# Shaping a minibinder against a thioredoxin-like protein

The binder covers a mixed surface on its target, a thioredoxin-like protein in the BshC interaction network. Proline, isoleucine and phenylalanine offer nonpolar contacts there, alongside polar and charged side chains.

Target sequence: MKEITTDQEWHDLFKQSDDGPVLLLKHSTTCPISAEAYDEFQSFINSSNENAHTYAMVKVIESRPVSNLISEELGVKHESPQLFILDKKQVKWVDSHFSITKKKIEKALA

Starting binder, 83 residues: SRELKERKLRELQGLLKAVKNNPNVDRLAVVRRVRKVARRMKREAGIDFSFADKADRRVKQGKLEREDVIEYVMAIMIVIADQ

Predicted starting complex, target first:
Amino acid sequence: MKEITTDQEWHDLFKQSDDGPVLLLKHSTTCPISAEAYDEFQSFINSSNENAHTYAMVKVIESRPVSNLISEELGVKHESPQLFILDKKQVKWVDSHFSITKKKIEKALA
Amino acid sequence: SRELKERKLRELQGLLKAVKNNPNVDRLAVVRRVRKVARRMKREAGIDFSFADKADRRVKQGKLEREDVIEYVMAIMIVIADQ
């Protein structure tokens, strides 16, 4: 799981979605809800081929400008935690908070 | 502040786990404690808890089953987490 911290890294991820699904987690390191979502996302990654998709995260407090830019450019209200599946520069799927589970991620990619 | 938010989220997580895992927990005491956290965060951080209004009204009307209290605590935590 790659951490992004700059606008350029975000734009590179968005462009990479033309080549296959990009899974991007908005994560808060001090939030127990986000910790659970992170564990669910990591569990999904571990059960998948590590190279099957692009997996990334942004720390919403430490990298607030990038987190805000993602919301602006995708037209999706900021929530934390929030997990995106991007494909062909489109939001294929998004979910937030306690709803982010391994099963839902698997279903969204099916 | 970041430190206040972090401390309060950890407190709320502890209360949530207690309601989920302990059938003998005093659910009214939990609701009172959660409401106190929400008032402090509104006062000190300006947080708007209107998202939780429906769940708050249910517990005020005496709906204190395990699931009602879980829903209330989770709603308050979600609002704080989104800040």
């Amino acid at each position: 799981m790659k951490e992004i911290t700059t606008d350029q890294e975000w734009h590179d991820l968005f462009k990479q979605s033309d080549d296959g699904p990009v899974l991007l987690l908005k994560h808060s390191t001090t939030c127990p809800i986000s910790a659970e979502a992170y564990d669910e996302f990591q569990s999904f990654i571990n059960s998948s081929n590590e190279n099957a998709h692009t997996y990334a995260m942004v720390k919403v407090i430490e990298s607030r400008p990038v987190s805000n830019l993602i919301s602006e450019e995708l037209g999706v209200k900021h929530e934390s935690p929030q997990l995106f599946i991007l494909d062909k520069k489109q939001v294929k799927w998004v979910d937030s908070h306690f709803s982010i589970t391994k099963k839902k991620i698997e279903k969204a990619l099916a | 502040s970041r430190e206040l938010k972090e401390r309060k989220l950890r407190e709320l997580q502890g209360l949530l786990k207690a309601v989920k895992n302990n059938p003998n927990v005093d659910r009214l005491a939990v609701v009172r404690r959660v409401r106190k956290v929400a008032r402090r965060m509104k006062r000190e951080a300006g947080i708007d808890f209107s998202f939780a209004d429906k769940a708050d009204r249910r517990v005020k009307q005496g709906k204190l089953e395990r699931e009602d209290v879980i829903e209330y605590v989770m709603a308050i935590m979600i609002v704080i987490a989104d800040q």

The binder's helix 1 lies against target Thr30, Cys31, Pro32 and Phe98. Its helix 4 meets target Ile33 and the loop residues Glu79, Ser80, His97 and Phe98. All structures and binding effects here come from computation, not measurement, and may be mistaken.

Each variant makes one substitution in the best design so far and is compared with that design. Only advantageous substitutions are carried forward.

## Ala81 to Ser

What does adding a hydroxyl at this helix 4 position do?

Prediction: The substitution is damaging. Alanine only grazes target Cys31, Ile33 and Ser80, and with serine the binder cannot be placed reliably. The hydroxyl may lack room or a hydrogen-bond partner.

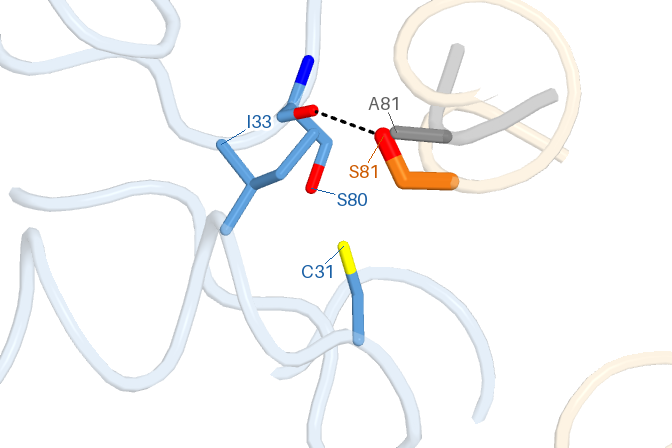
Ala81 to Ser, with the old side chain gray, the new one orange, and target Cys31, Ile33 and Ser80 blue. In every panel, a dashed line is a polar contact in that particular model; the discussion ignores those that don't recur across predictions.

## Leu16 to Val

How does a shorter side chain fare here in helix 1?

Prediction: Valine is predicted to be damaging. Leucine rests against target Phe98, whereas the variant has no dependable binding geometry. Valine probably cannot reach the ring as well.

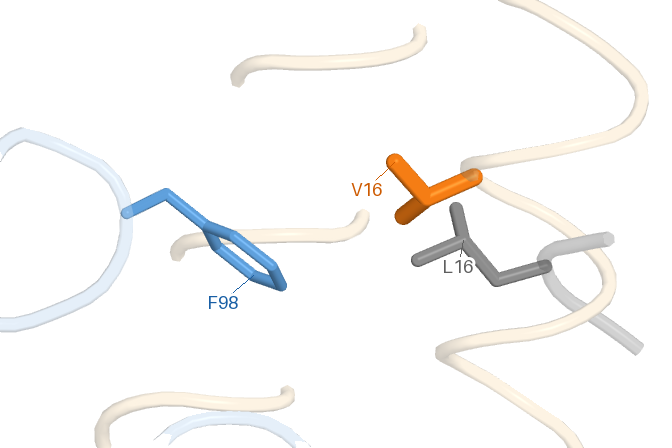
Leu16 to Val beside target Phe98.

## Glu6 to Leu

What if this helix 1 acid becomes nonpolar?

Prediction: The effect is damaging. Glutamate lies against target Thr30, and leucine leaves the binder's placement uncertain. A polar neighbor may better suit the threonine hydroxyl.

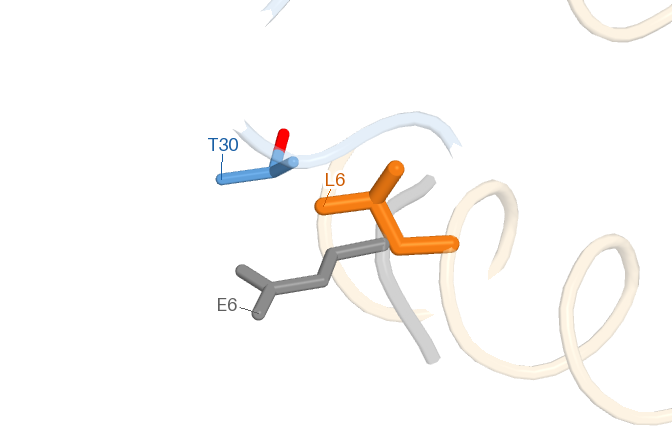
Glu6 to Leu beside target Thr30.

## Ile78 to Val

What follows from trimming one carbon off this helix 4 residue?

Prediction: The trim is damaging. Isoleucine fits against target His97 and Phe98, but valine yields no convincing complex, suggesting that the extra carbon fills useful space.

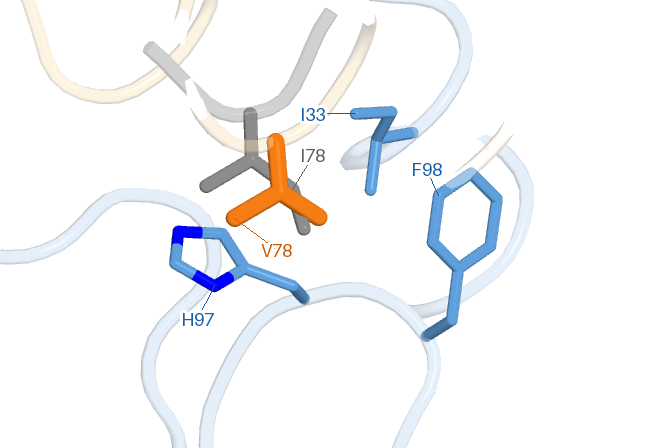
Ile78 to Val with target Ile33, His97 and Phe98.

## Phe51 to Gln

How does replacing a ring with an amide in helix 3 turn out?

Prediction: Glutamine is advantageous and is carried forward. Phenylalanine has no consistent target contact, and glutamine only brushes target Lys77. A polar group may be more comfortable near that charge, though so faint a contact explains little.

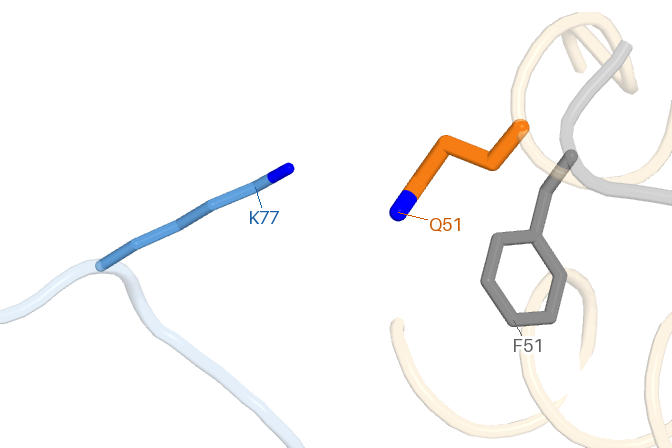
Phe51 to Gln near target Lys77.

## Leu9 to Ile

Does it matter where this helix 1 side chain branches?

Prediction: Moving the branch is damaging. Leucine touches target Cys31 and Pro32, while isoleucine retains only Pro32. Since these side chains are equal in size, shape is the likely cause.

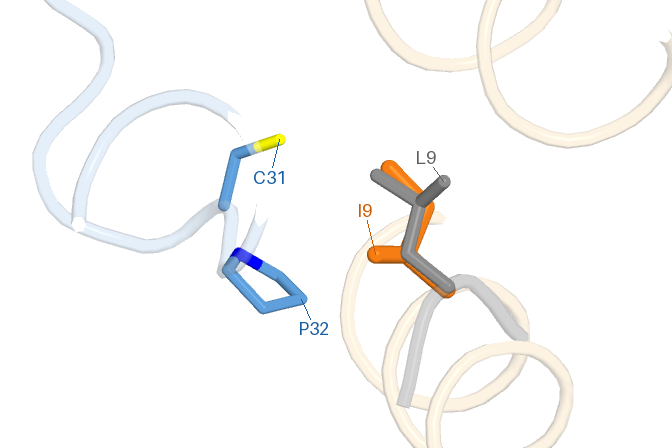
Leu9 to Ile with target Cys31 and Pro32.

## Met74 to Lys

What happens when this helix 4 position gains a positive charge?

Prediction: Lysine is predicted to be advantageous, and joins Gln51 in the best design so far. Like methionine, it leans on target Phe98, so the contacts leave the gain unexplained. Its flexible carbon chain may cover the ring while its charged tip stays in water.

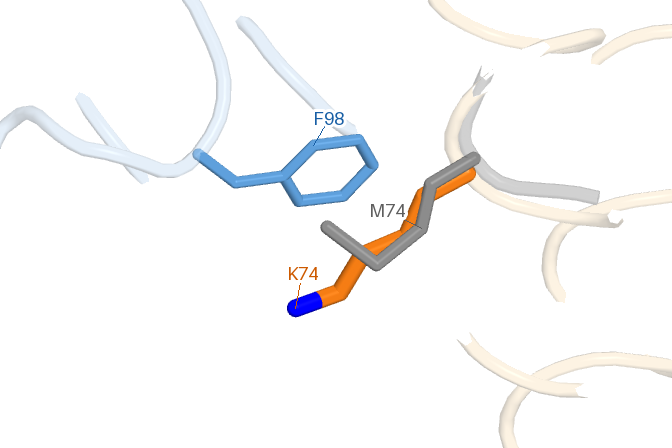
Met74 to Lys beside target Phe98.

## Ile78 to Thr

How does a small, polar, branched residue fare here in helix 4?

Prediction: Threonine is severely damaging. Isoleucine's fit against target His97 and Phe98 gives way to an uncertain arrangement. Less bulk and an added hydroxyl probably make a poor surface for these rings.

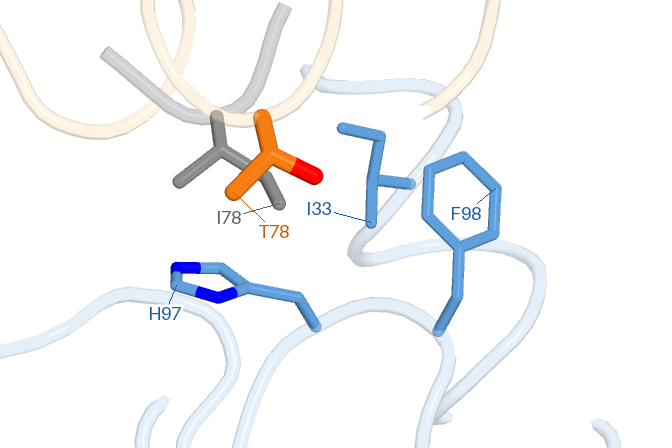
Ile78 to Thr with target Ile33, His97 and Phe98.

## Glu6 to Met

What does a flexible, uncharged chain do at position 6?

Prediction: It is damaging. In the best design so far, glutamate touches and hydrogen-bonds to target Thr30. Methionine touches target Thr30 and Cys31 without that bond. Binder Leu9 also loses Cys31, and the backbone of binder Gln83 loses its hydrogen bond to target Arg64, so a new local contact comes with losses elsewhere.

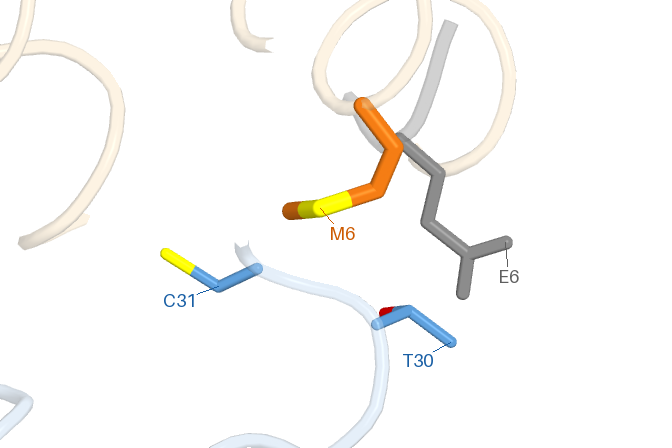
Glu6 to Met with target Thr30 and Cys31.

## Ile78 to Ser

What about a small, unbranched residue at position 78?

Prediction: Serine is predicted to be damaging. It keeps isoleucine's contact with target His97 but loses Phe98, apparently being too short to span the rings.

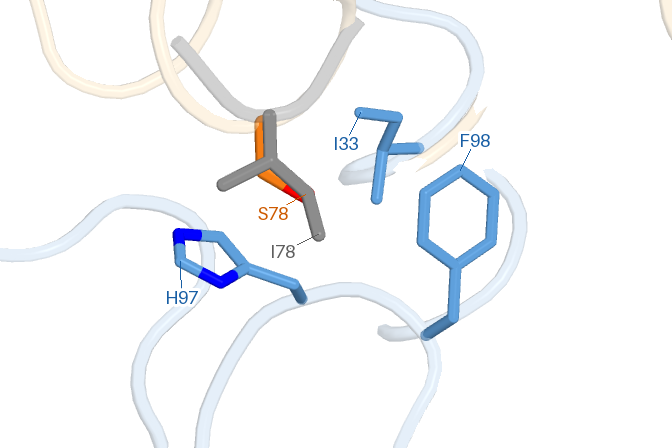
Ile78 to Ser with target Ile33, His97 and Phe98.

## Lys74 to Tyr

How does an aromatic ring fare at this helix 4 position?

Prediction: The ring is highly damaging. Lysine lies along target Phe98, whereas tyrosine leaves no reliably modelled complex. A broad, rigid group may fit poorly where a slender chain can bend.

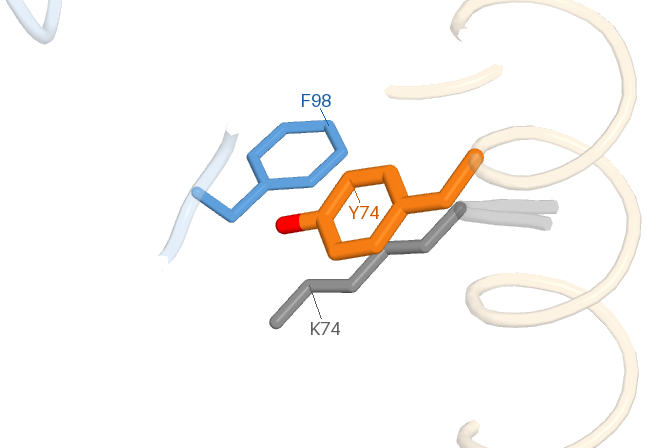
Lys74 to Tyr beside target Phe98.

## Glu6 to Leu, with Gln51 and Lys74

What does leucine do at position 6 in the updated binder?

Prediction: Here it is severely damaging. Leucine still touches target Thr30 but cannot supply glutamate's hydrogen bond. As with methionine, binder Leu9 parts from target Cys31 and binder Gln83 loses its bond to target Arg64, which suggests that the binder shifts.

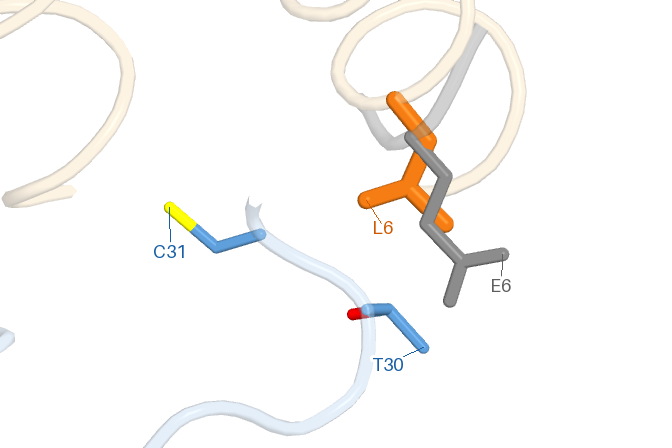
Glu6 to Leu with target Thr30 and Cys31.

## Asp82 to Asn

What comes of neutralizing this acid at the end of helix 4?

Prediction: The change is strongly damaging. Aspartate touches target Glu79, despite their like charges, and His97, and it hydrogen-bonds to His97 and the target's Ser80 backbone. Asparagine keeps those bonds and removes the repulsion, yet loses the close packing with His97. The negative charge may matter to that histidine.

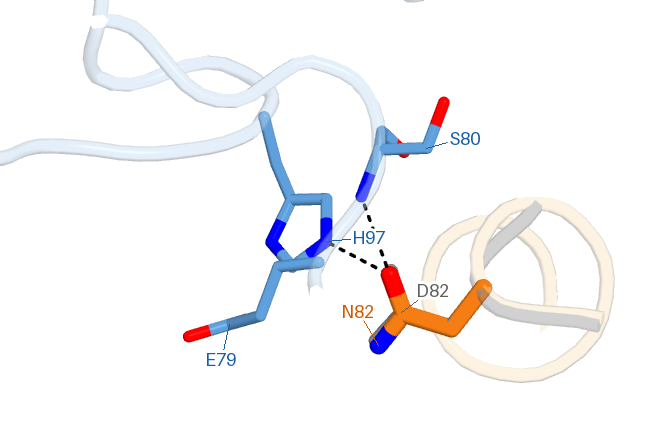
Asp82 to Asn with target Glu79, Ser80 and His97.

## Glu6 to Lys

What if the charge at position 6 is reversed?

Prediction: The reversal is tolerated, with about the same result, so Glu6 stays. Lysine keeps contact with target Thr30 without the hydrogen bond. That bond therefore seems dispensable, and the trouble with leucine and methionine may be their nonpolar character.

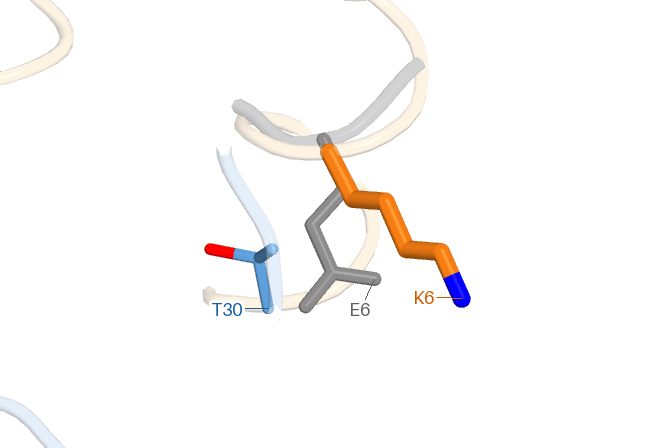
Glu6 to Lys beside target Thr30.

## Gln13 to His

How does histidine compare with glutamine here in helix 1?

Prediction: Histidine is tolerated but brings no clear gain, and Gln13 remains. It preserves the contact with target Pro32 and adds a hydrogen bond to target Glu36. That bond may merely replace one with water.

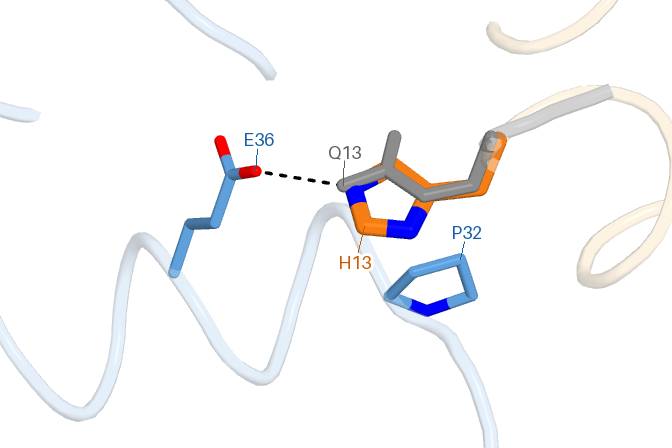
Gln13 to His with target Pro32 and Glu36.

## Asp82 to Ser

What happens with a short hydroxyl side chain at position 82?

Prediction: Serine is predicted to be severely damaging. Aspartate bonds to target Ser80 and His97, while this variant has no trustworthy placement. Serine probably lacks both the reach and the charge this site favors.

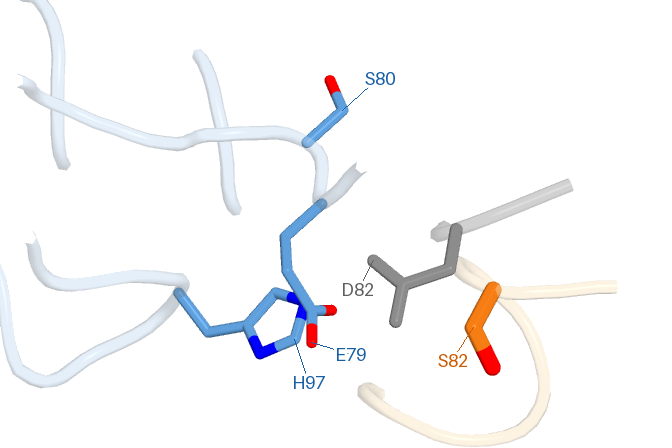
Asp82 to Ser with target Glu79, Ser80 and His97.

## Lys74 to Ile

How does a branched hydrocarbon fare at position 74?

Prediction: Isoleucine is highly damaging. Lysine's contact with target Phe98 disappears with no steady replacement, and binder Ile78 loses Phe98 too. Branching near the backbone may disturb how helix 4 meets the ring.

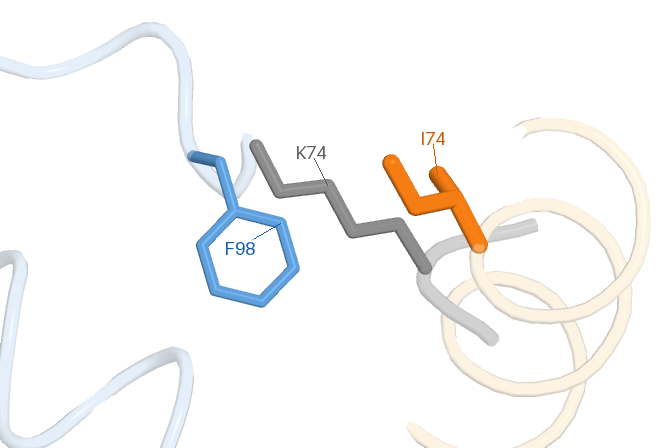
Lys74 to Ile with target Phe98.

## Arg2 to Glu

What does reversing a charge at the start of helix 1 do?

Prediction: The substitution is advantageous and is kept. Arginine touches target Ile61 and forms a salt bridge with target Glu62. Glutamate retains only Ile61, and binder Lys5 now sits near the like-charged target Arg64. These contacts do not explain the gain, although acidic residues often stabilize a helix's first turn.

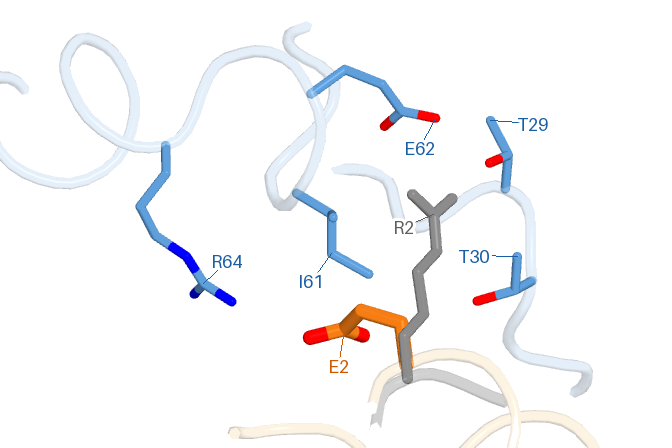
Arg2 to Glu with target Thr29, Thr30, Ile61, Glu62 and Arg64.

## Lys74 to Tyr, with Glu2

How does tyrosine fare at position 74 once the binder carries Glu2?

Prediction: It is again highly damaging. This time tyrosine contacts target Phe98, as lysine does, so simply touching the ring does not account for the difference.

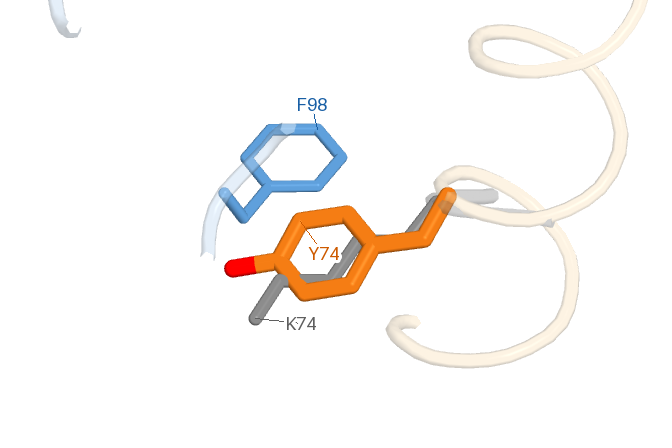
Lys74 to Tyr next to target Phe98.

## What this target wants from a binder

The best design overall combines Arg2 to Glu, Phe51 to Gln and Met74 to Lys. It is predicted to be far better than the start, with a confidently modelled interface.

Final sequence: SEELKERKLRELQGLLKAVKNNPNVDRLAVVRRVRKVARRMKREAGIDFSQADKADRRVKQGKLEREDVIEYVKAIMIVIADQ

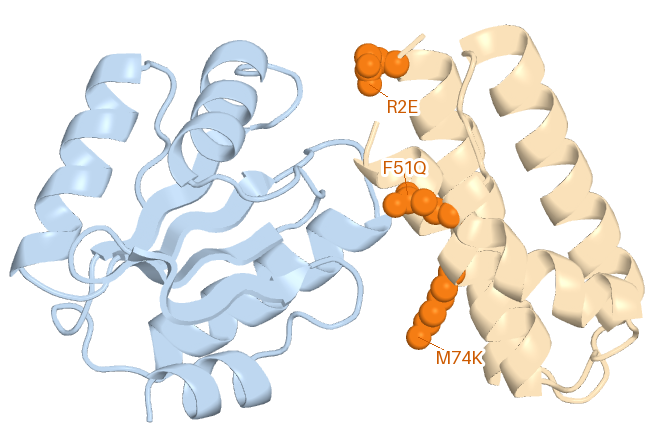
The final complex, with the target pale blue, the binder pale orange, and the substituted binder residues Glu2, Gln51 and Lys74 as orange spheres.

The predictions favor an interface carried by helices 1 and 4, with closely fitted nonpolar side chains: binder Leu9 against target Cys31 and Pro32, and binder Leu16 and Ile78 against target Phe98. Binder Met77 also contacts target Ile33 and Phe98, but is untested. Position 74 does best with a long, flexible lysine, and position 82 with aspartate facing target Ser80 and His97.

Elsewhere on the binder, they favor glutamate at 2, a long side chain of either charge at 6, glutamine or histidine at 13, glutamine at 51 and alanine at 81. They disfavor nonpolar residues at 6, isoleucine at 9, shorter side chains at 16 or 78, tyrosine or isoleucine at 74, serine at 81 and loss of the acid at 82.